# Side-chain replacements in a minibinder against a DUF6795 domain-containing protein

The target was a DUF6795 domain-containing protein.

Target sequence: MSFSEILRKLNNYIGTHKVHLCPEIKGRLVNNGTPLANVKISRSLSYSDGKYTKDECFADSNGEFEMPEMSLRSSQPALLIAERFTFQRIFVHNKNEVFLLWSSENSGINTKPEYANKLRTLNGYITDEEILFSFKDNHLINEYNGVSICRWKENFQEVNNDDLYKFIDQDSQTRIKNIST

Starting binder sequence: GKNKIASVSVRPALVIDDKGEKSIRQVLTVAFRNLKTNEFFDEYFVLNEDTGKFEPLPPERVLVFLKQ

This is the structural model for those sequences.
């Protein structure tokens, strides 16, 4: 570990405000009906001031995993006009493949119950597609969306690209299509 | 395919036009995940008030995202 990396990690403890990056994570992984045992789960968490932290765990013999809640400190929340947001990216590493277990962007410095409820129930089949979803009504492009291979019975609405394309002009649609799969 | 959408958001931002004039605009951010590297990158779009639709916005034009 380089000296600059040590300083970066120590800087996460400095600041006037506590920023809640991610709540406790719990879930279970399955591959074609069999628990996905002993796979690595990696988590990358960042805050809009540029600070970040990463950790990892391994699923147990039953495919179950847990990760602790995480926070860091920052003085950016004292700025009057700048928006505060956090990012949560969680991956499953199975052999040579990487699957997106969860990706979201969260406004503010506190954990929202809607995110915490889903992050405590990250039960997934690695054979399922990664989908964009919303968990609040009426606002496809608000901050209440995420991407995951997981599925939930409640507060979970799959979003397709046609829903996004309603809000953007043709040049923008073409740009997004050229970038996407 | 090379990239997938990883998040979508709309926030007000201070933007700068080609004349150097600043204004507050609604900015749509679409984050993508590169499927080979698992790195994330953003594309920005600004709301055209006349059409009601977002159109491409160069990233260098976005100065700071603002509190709602």
């Amino acid at each position: 570990m380089s000296f600059s990396e040590i300083l970066r990690k120590l800087n996460n403890y400095i600041g006037t405000h506590k920023v809640h990056l991610c709540p406790e994570i719990k879930g279970r992984l399955v591959n074609n009906g069999t628990p996905l045992a002993n796979v690595k789960i990696s988590r990358s968490l960042s805050y809009s001031d540029g600070k970040y932290t990463k950790d990892e765990c391994f699923a147990d013999s039953n495919g179950e995993f847990e990760m602790p809640e995480m926070s860091l400190r920052s003085s950016q929340p004292a700025l009057l006009i700048a928006e505060r947001f956090t990012f949560q990216r969680i991956f499953v590493h199975n052999k040579n493949e990487v699957f997106l277990l969860w990706s979201s962007e969260n406004s503010g410095i506190n954990t929202k119950p809607e995110y915490a409820n889903k992050l405590r129930t990250l039960n997934g089949y690695i054979t399922d597609e990664e989908i964009l979803f919303s968990f609040k009504d009426n606002h496809l492009i608000n901050e209440y969306n995420g991407v995951s291979i997981c599925r939930w019975k409640e507060n979970f609405q799959e979003v397709n690209n046609d829903d996004l394309y309603k809000f953007i002009d043709q040049d923008s649609q073409t740009r997004i299509k050229n970038i996407s799969t | 395919g090379k990239n997938k959408i990883a998040s979508v958001s709309v926030r007000p931002a201070l933007v700068i036009d080609d004349k150097g004039e600043k204004s507050i605009r609604q900015v749509l951010t679409v984050a993508f995940r590169n499927l080979k590297t698992n790195e994330f990158f953003d594309e920005y779009f600004v709301l055209n008030e006349d059409t009601g639709k977002f159109e491409p916005l160069p990233p260098e034009r976005v100065l700071v995202f603002l509190k709602q």

All structures and binding outcomes here were predicted by computation, and none was measured experimentally.

1. The first candidate, S9R, was predicted to bind about as tightly as the starting design. Ser9, on the binder's first strand, had only grazed target Glu105 and Ile141. Arginine formed a salt bridge with Glu105 and hydrogen bonds to the target backbone at Glu105 and Glu143. The cost of ordering and desolvating a long, charged side chain may have cancelled these gains. The starting sequence remained the working design.

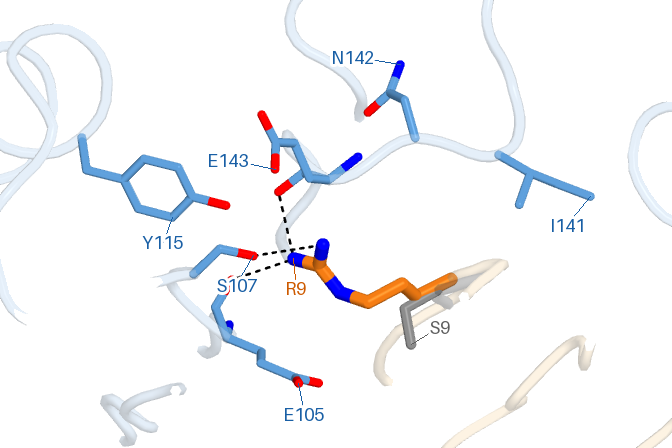
S9R beside target Glu105, Ile141 and Glu143, with the old side chain gray, the new one orange and target residues blue. Throughout, dashed lines are the polar contacts of just the one model drawn; a bond that most other predictions lack is treated as absent in the text.

2. With E55R, on the fourth strand, the binder was predicted to bind more tightly. Its Glu55 had held a negative charge close to target Asp169. Arginine made only glancing contact with target Asp169 and Ser172, so the benefit probably came from relieving repulsion. Nearby, binder Lys53 settled against target Phe167, and binder Pro56 against target Asp171. This candidate became the working design.

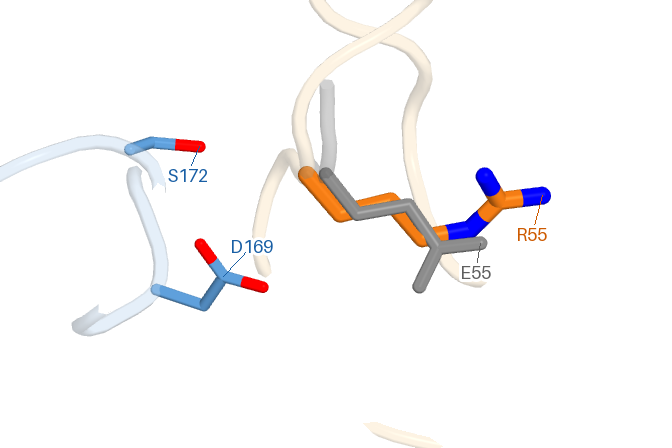
E55R with target Asp169 and Ser172.

3. The third-strand replacement N38M left predicted binding essentially unchanged. Methionine lay against target Phe91 and Val98 just as asparagine had, while binder Leu66 lost contact with target Ile81. A greasier side chain apparently found nothing more to use on this patch, and Asn38 stayed.

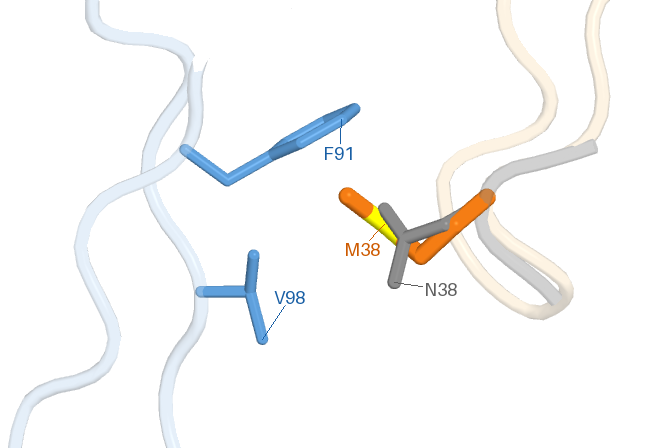
N38M with target Phe91 and Val98.

4. A candidate carrying A31P, on the second strand, was predicted to bind more weakly and was set aside. Alanine and proline both merely brushed target Arg89, so the contacts did not explain the loss. Proline lacks an amide hydrogen and restricts the backbone, and it may have disturbed the binder's own sheet.

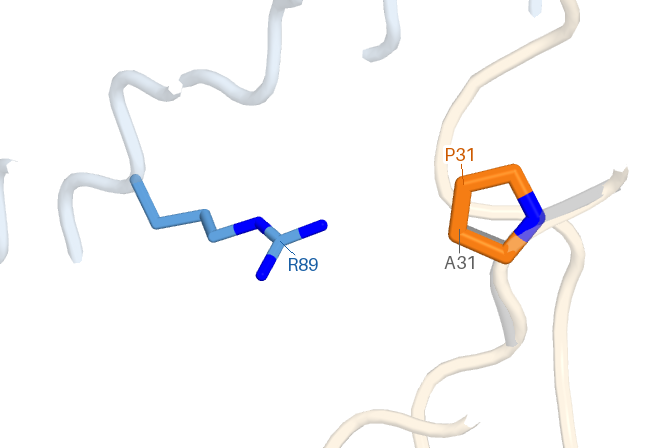
A31P near target Arg89.

5. Together, I5V on the first strand and L66M in the C-terminal loop gave a binder predicted to bind more weakly. Its Ile5 had lightly touched target Val147, Leu164 and Ile176, of which the shorter valine reached only Val147. Met66 kept leucine's contact with target Ile81, but binder Lys67 came away from target Ala82. Either replacement could have been responsible, and neither was kept.

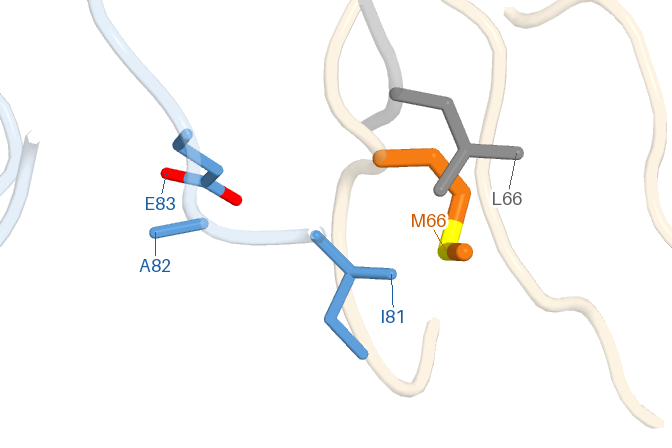
L66M with target Ile81, Ala82 and Glu83.

6. The next candidate combined G1L at the N-terminus with F54N on the fourth strand, and was predicted to bind much more weakly. Binder Phe54 had rested against target Phe167 and Ile168 while pairing its backbone with Phe167 and Asp169. Asparagine preserved the pairing and the Ile168 contact, and added a hydrogen bond to the Phe167 backbone, but lost the packing against Phe167 and a backbone hydrogen bond to target Ser172. Binder Leu1 gave up glycine's faint contact with target Ser180 and Thr181. Losing the aromatic ring seemed the likelier cause, although it was not tested alone. Both replacements were dropped.

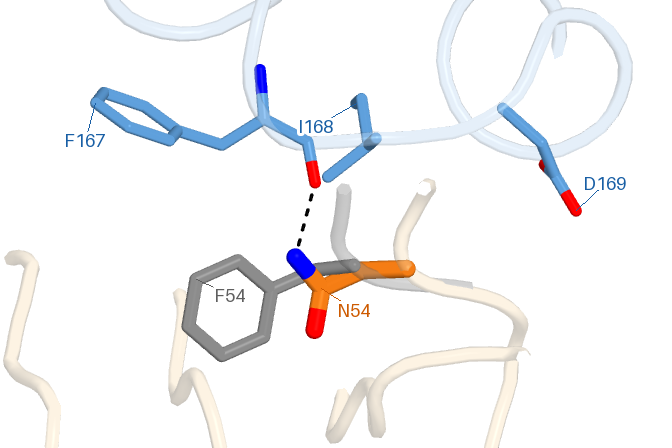
F54N with target Phe167, Ile168 and Asp169.

7. P56D, also on the fourth strand, made no appreciable difference to predicted binding. Proline had leaned on target Asp171 and Ser172, whereas aspartate hydrogen-bonded to Ser172 and formed a salt bridge with target Arg175. Binder Val8 and Val30 also met target Leu164, and binder Leu28 met target Ile168. Desolvating the carboxylate and losing the bond from binder Phe54 to Ser172 may have offset all this. The working design kept proline.

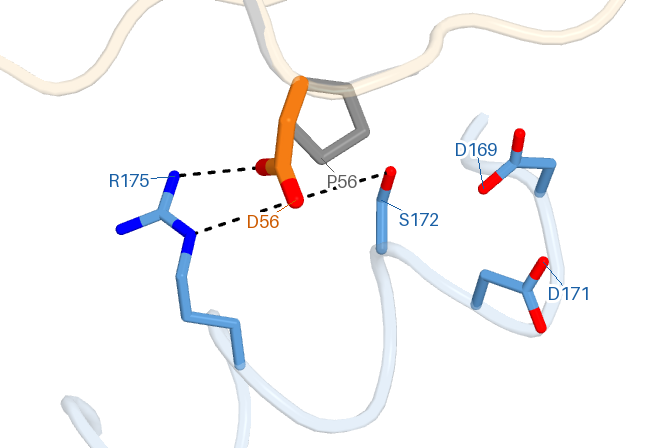
P56D with target Asp171, Ser172 and Arg175.

8. After the third-strand replacement F41V, the binder was predicted to bind more weakly. Its Phe41 had reached Ile179 on the target's C-terminal helix, while valine made no lasting contact with the target. Binder Arg33 and Pro56 also lost their packing against target Phe91 and Asp171, respectively. Valine suits a strand, but was probably too short to cover this hydrophobic surface, and Phe41 was retained.

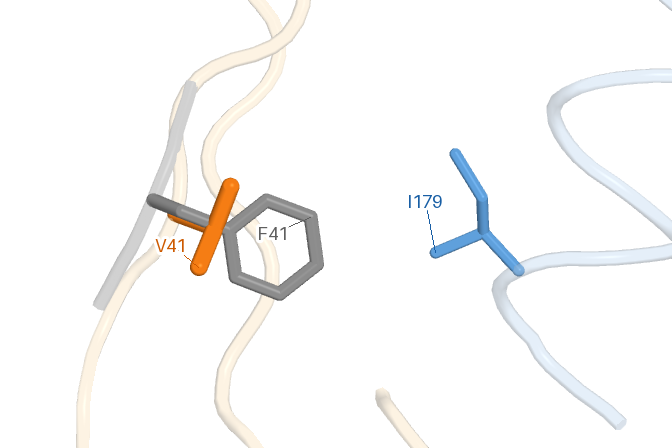
F41V near target Ile179.

9. Pairing P56Y with V64L, on the fifth strand, produced a candidate predicted to bind more tightly. Binder Tyr56 lay along target Arg175 and hydrogen-bonded to it, and its backbone bonded to target Ser172. Binder Leu64 fitted against target Ile81 and Ala82, where valine had scarcely reached Ala82. As with P56D, binder Val8 and Leu28 gained contact with target Leu164 and Ile168, although this time binder Leu66 and Lys67 lost some of their hold on the target's Leu80–Ile81 segment. Either larger side chain could have helped by burying more surface, and both entered the working design.

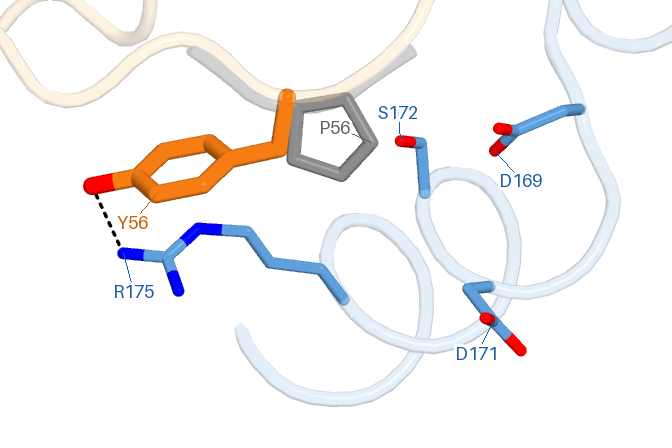
P56Y with target Asp171, Ser172 and Arg175.

10. N3Y, on the first strand, was predicted to make the binder bind more weakly. Its Asn3 had both touched target Ile179 and hydrogen-bonded to that residue's backbone. Tyrosine kept the contact but lost the bond, suggesting that the short amide's geometry mattered more here than bulk. Asn3 stayed.

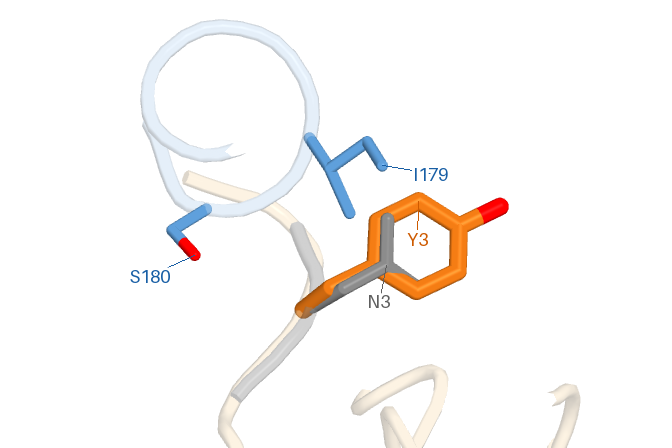
N3Y with target Ile179 and Ser180.

11. The L66Y candidate was predicted to bind more weakly than the working design. Leucine had skimmed target Ile81, Ala82 and Glu83, and tyrosine skimmed only Ile81. The neighbours changed more: binder Phe65 lost its backbone pairing with target Glu83, and binder Leu64 left target Ala82. The bulky ring may have shifted this stretch against the target loop, and it was not carried forward.

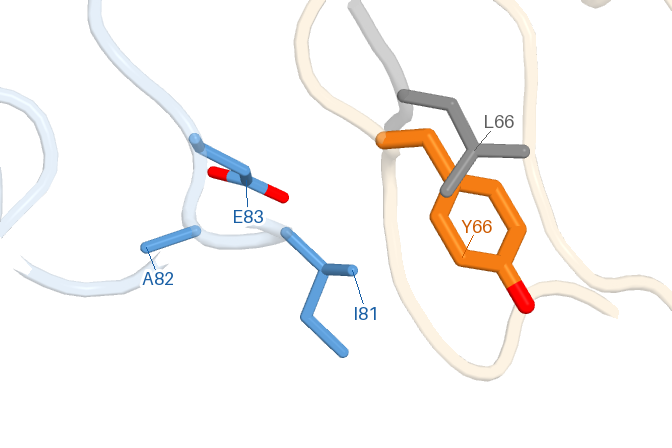
L66Y with target Ile81, Ala82 and Glu83.

12. Predicted binding was about the same with A6S, on the first strand. Both side chains sat at the edge of contact with target Ser103 and Val147, and serine also approached target Leu132. The hydroxyl gained no hydrogen bond to the target, and the salt bridge from binder Arg11 to target Glu105 disappeared without evident cost. Alanine was kept.

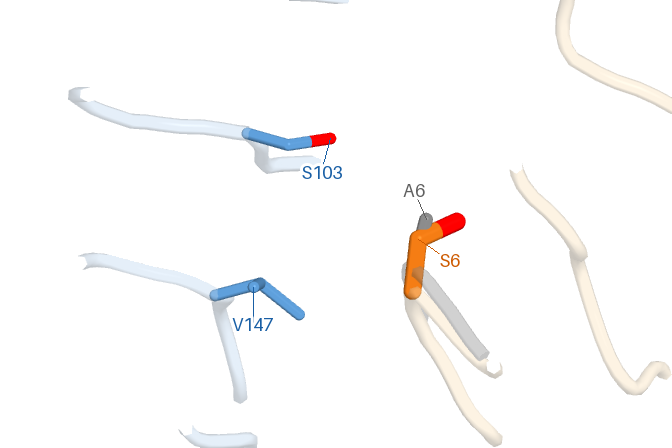
A6S with target Ser103 and Val147.

13. With L28D on the second strand, the candidate was predicted to bind far more weakly and was discarded. Binder Leu28 had nestled against target Ile168, whereas aspartate only grazed target Asn142. Binder Val8 and Val10 also parted from target Leu164 and Ile141, and new polar contacts with target Glu83 and Glu105 did not make up the difference. A charge in this hydrophobic neighbourhood probably disrupted packing beyond its own position.

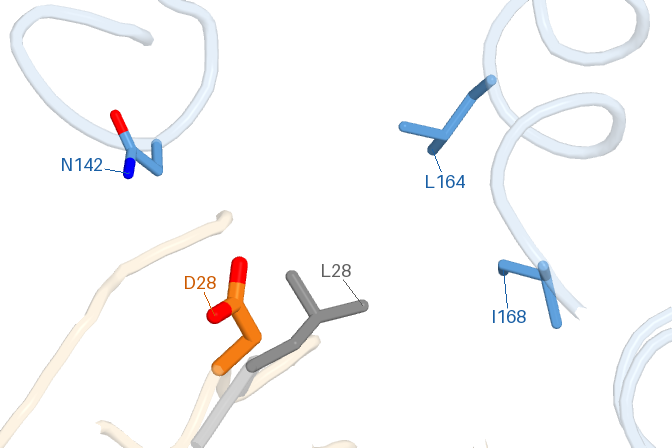
L28D with target Asn142, Leu164 and Ile168.

14. The binder bearing R11S, on the first strand, was predicted to bind about as tightly as the working design. Its Arg11 had lain against target Phe85, with a salt bridge to target Glu105 and a hydrogen bond to target Ser107, while serine held no steady contact. Those interactions may have been worth little overall, or new packing of binder Leu64 and Phe65 against target Glu83 may have compensated. Arginine remained.

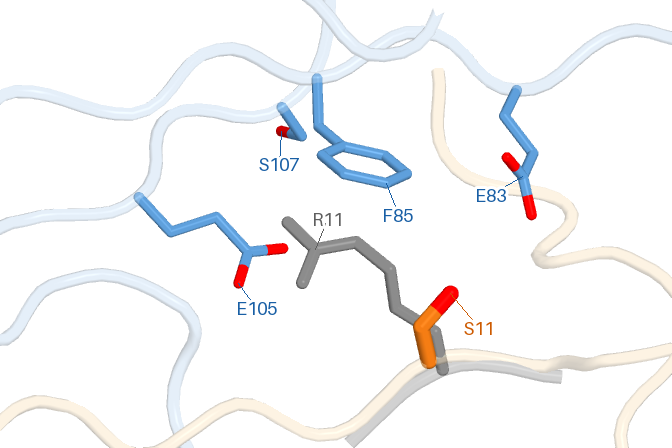
R11S with target Phe85, Glu105 and Ser107.

15. F45Y, on the third strand, was roughly neutral for predicted binding and was not adopted. Both rings sat against Ser172 and Ile176 of the target helix. The hydroxyl found no partner on the target, so the shared aromatic ring presumably supplied what this site could use.

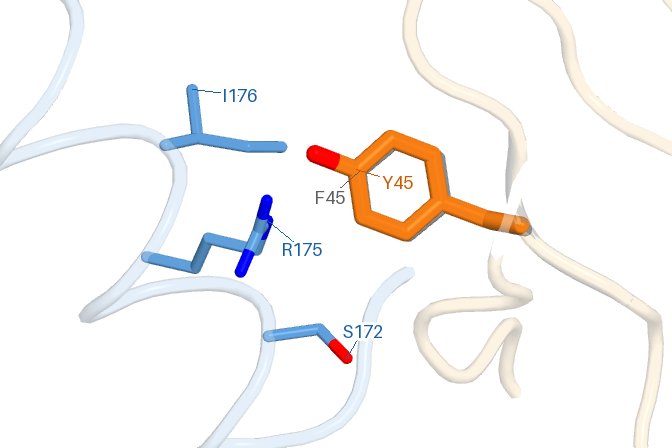
F45Y with target Ser172, Arg175 and Ile176.

16. The second-strand replacement V30L yielded a candidate predicted to bind more tightly. Binder Val30 had made no stable contact, but leucine reached target Leu164 and Ile176, probably filling a hydrophobic gap. The binder also gained hydrogen bonds to target Glu83 and Glu105, while giving up some packing elsewhere, including that of its Val8 against Leu164. Leu30 joined the working design.

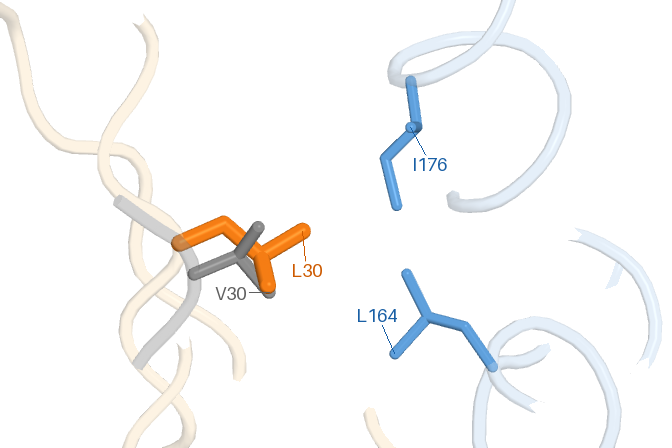
V30L with target Leu164 and Ile176.

The best design overall carried V30L, E55R, P56Y and V64L. It was predicted to bind much more tightly than the start, with a confidently modelled interface.

Final binder sequence: GKNKIASVSVRPALVIDDKGEKSIRQVLTLAFRNLKTNEFFDEYFVLNEDTGKFRYLPPERVLLFLKQ

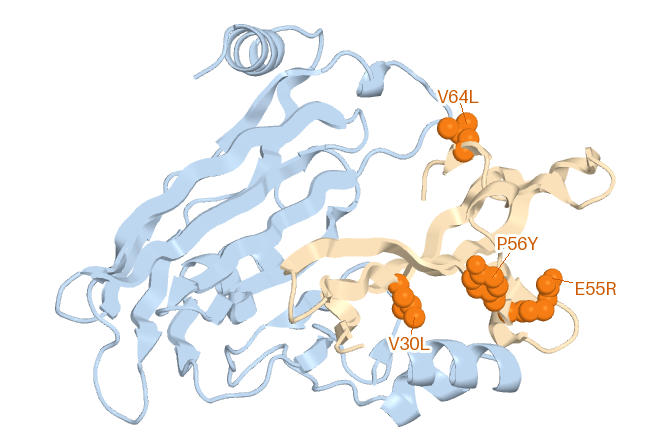
The whole final complex, with the target pale blue, the binder pale orange and side chains that differ from the start as orange spheres.

For this target, the predictions favored hydrophobic coverage of its C-terminal region, from Leu164 to Ile179. On the binder, that meant leucine at 28 against target Ile168, leucine at 30 against target Leu164 and Ile176, and phenylalanines at 41 and 54 against target Ile179 and Phe167. Phenylalanine and tyrosine served about equally at binder position 45. Tyrosine at 56, beside target Arg175, and leucine at 64, beside target Ile81 and Ala82, were favored as a pair. Among polar residues, the predictions preferred asparagine at 3, bonded to the target backbone, and arginine over glutamate at 55, near target Asp169.

The predictions argued against a negative charge at binder position 28, a short side chain at 41, proline at 31, tyrosine at 3 or 66 and, less certainly, loss of the ring at 54. Salt bridges added at 9 or 56, or removed at 11, made little difference. They favored instead side chains long enough to reach the target's hydrophobic surface while leaving the backbone pairing with its loops intact.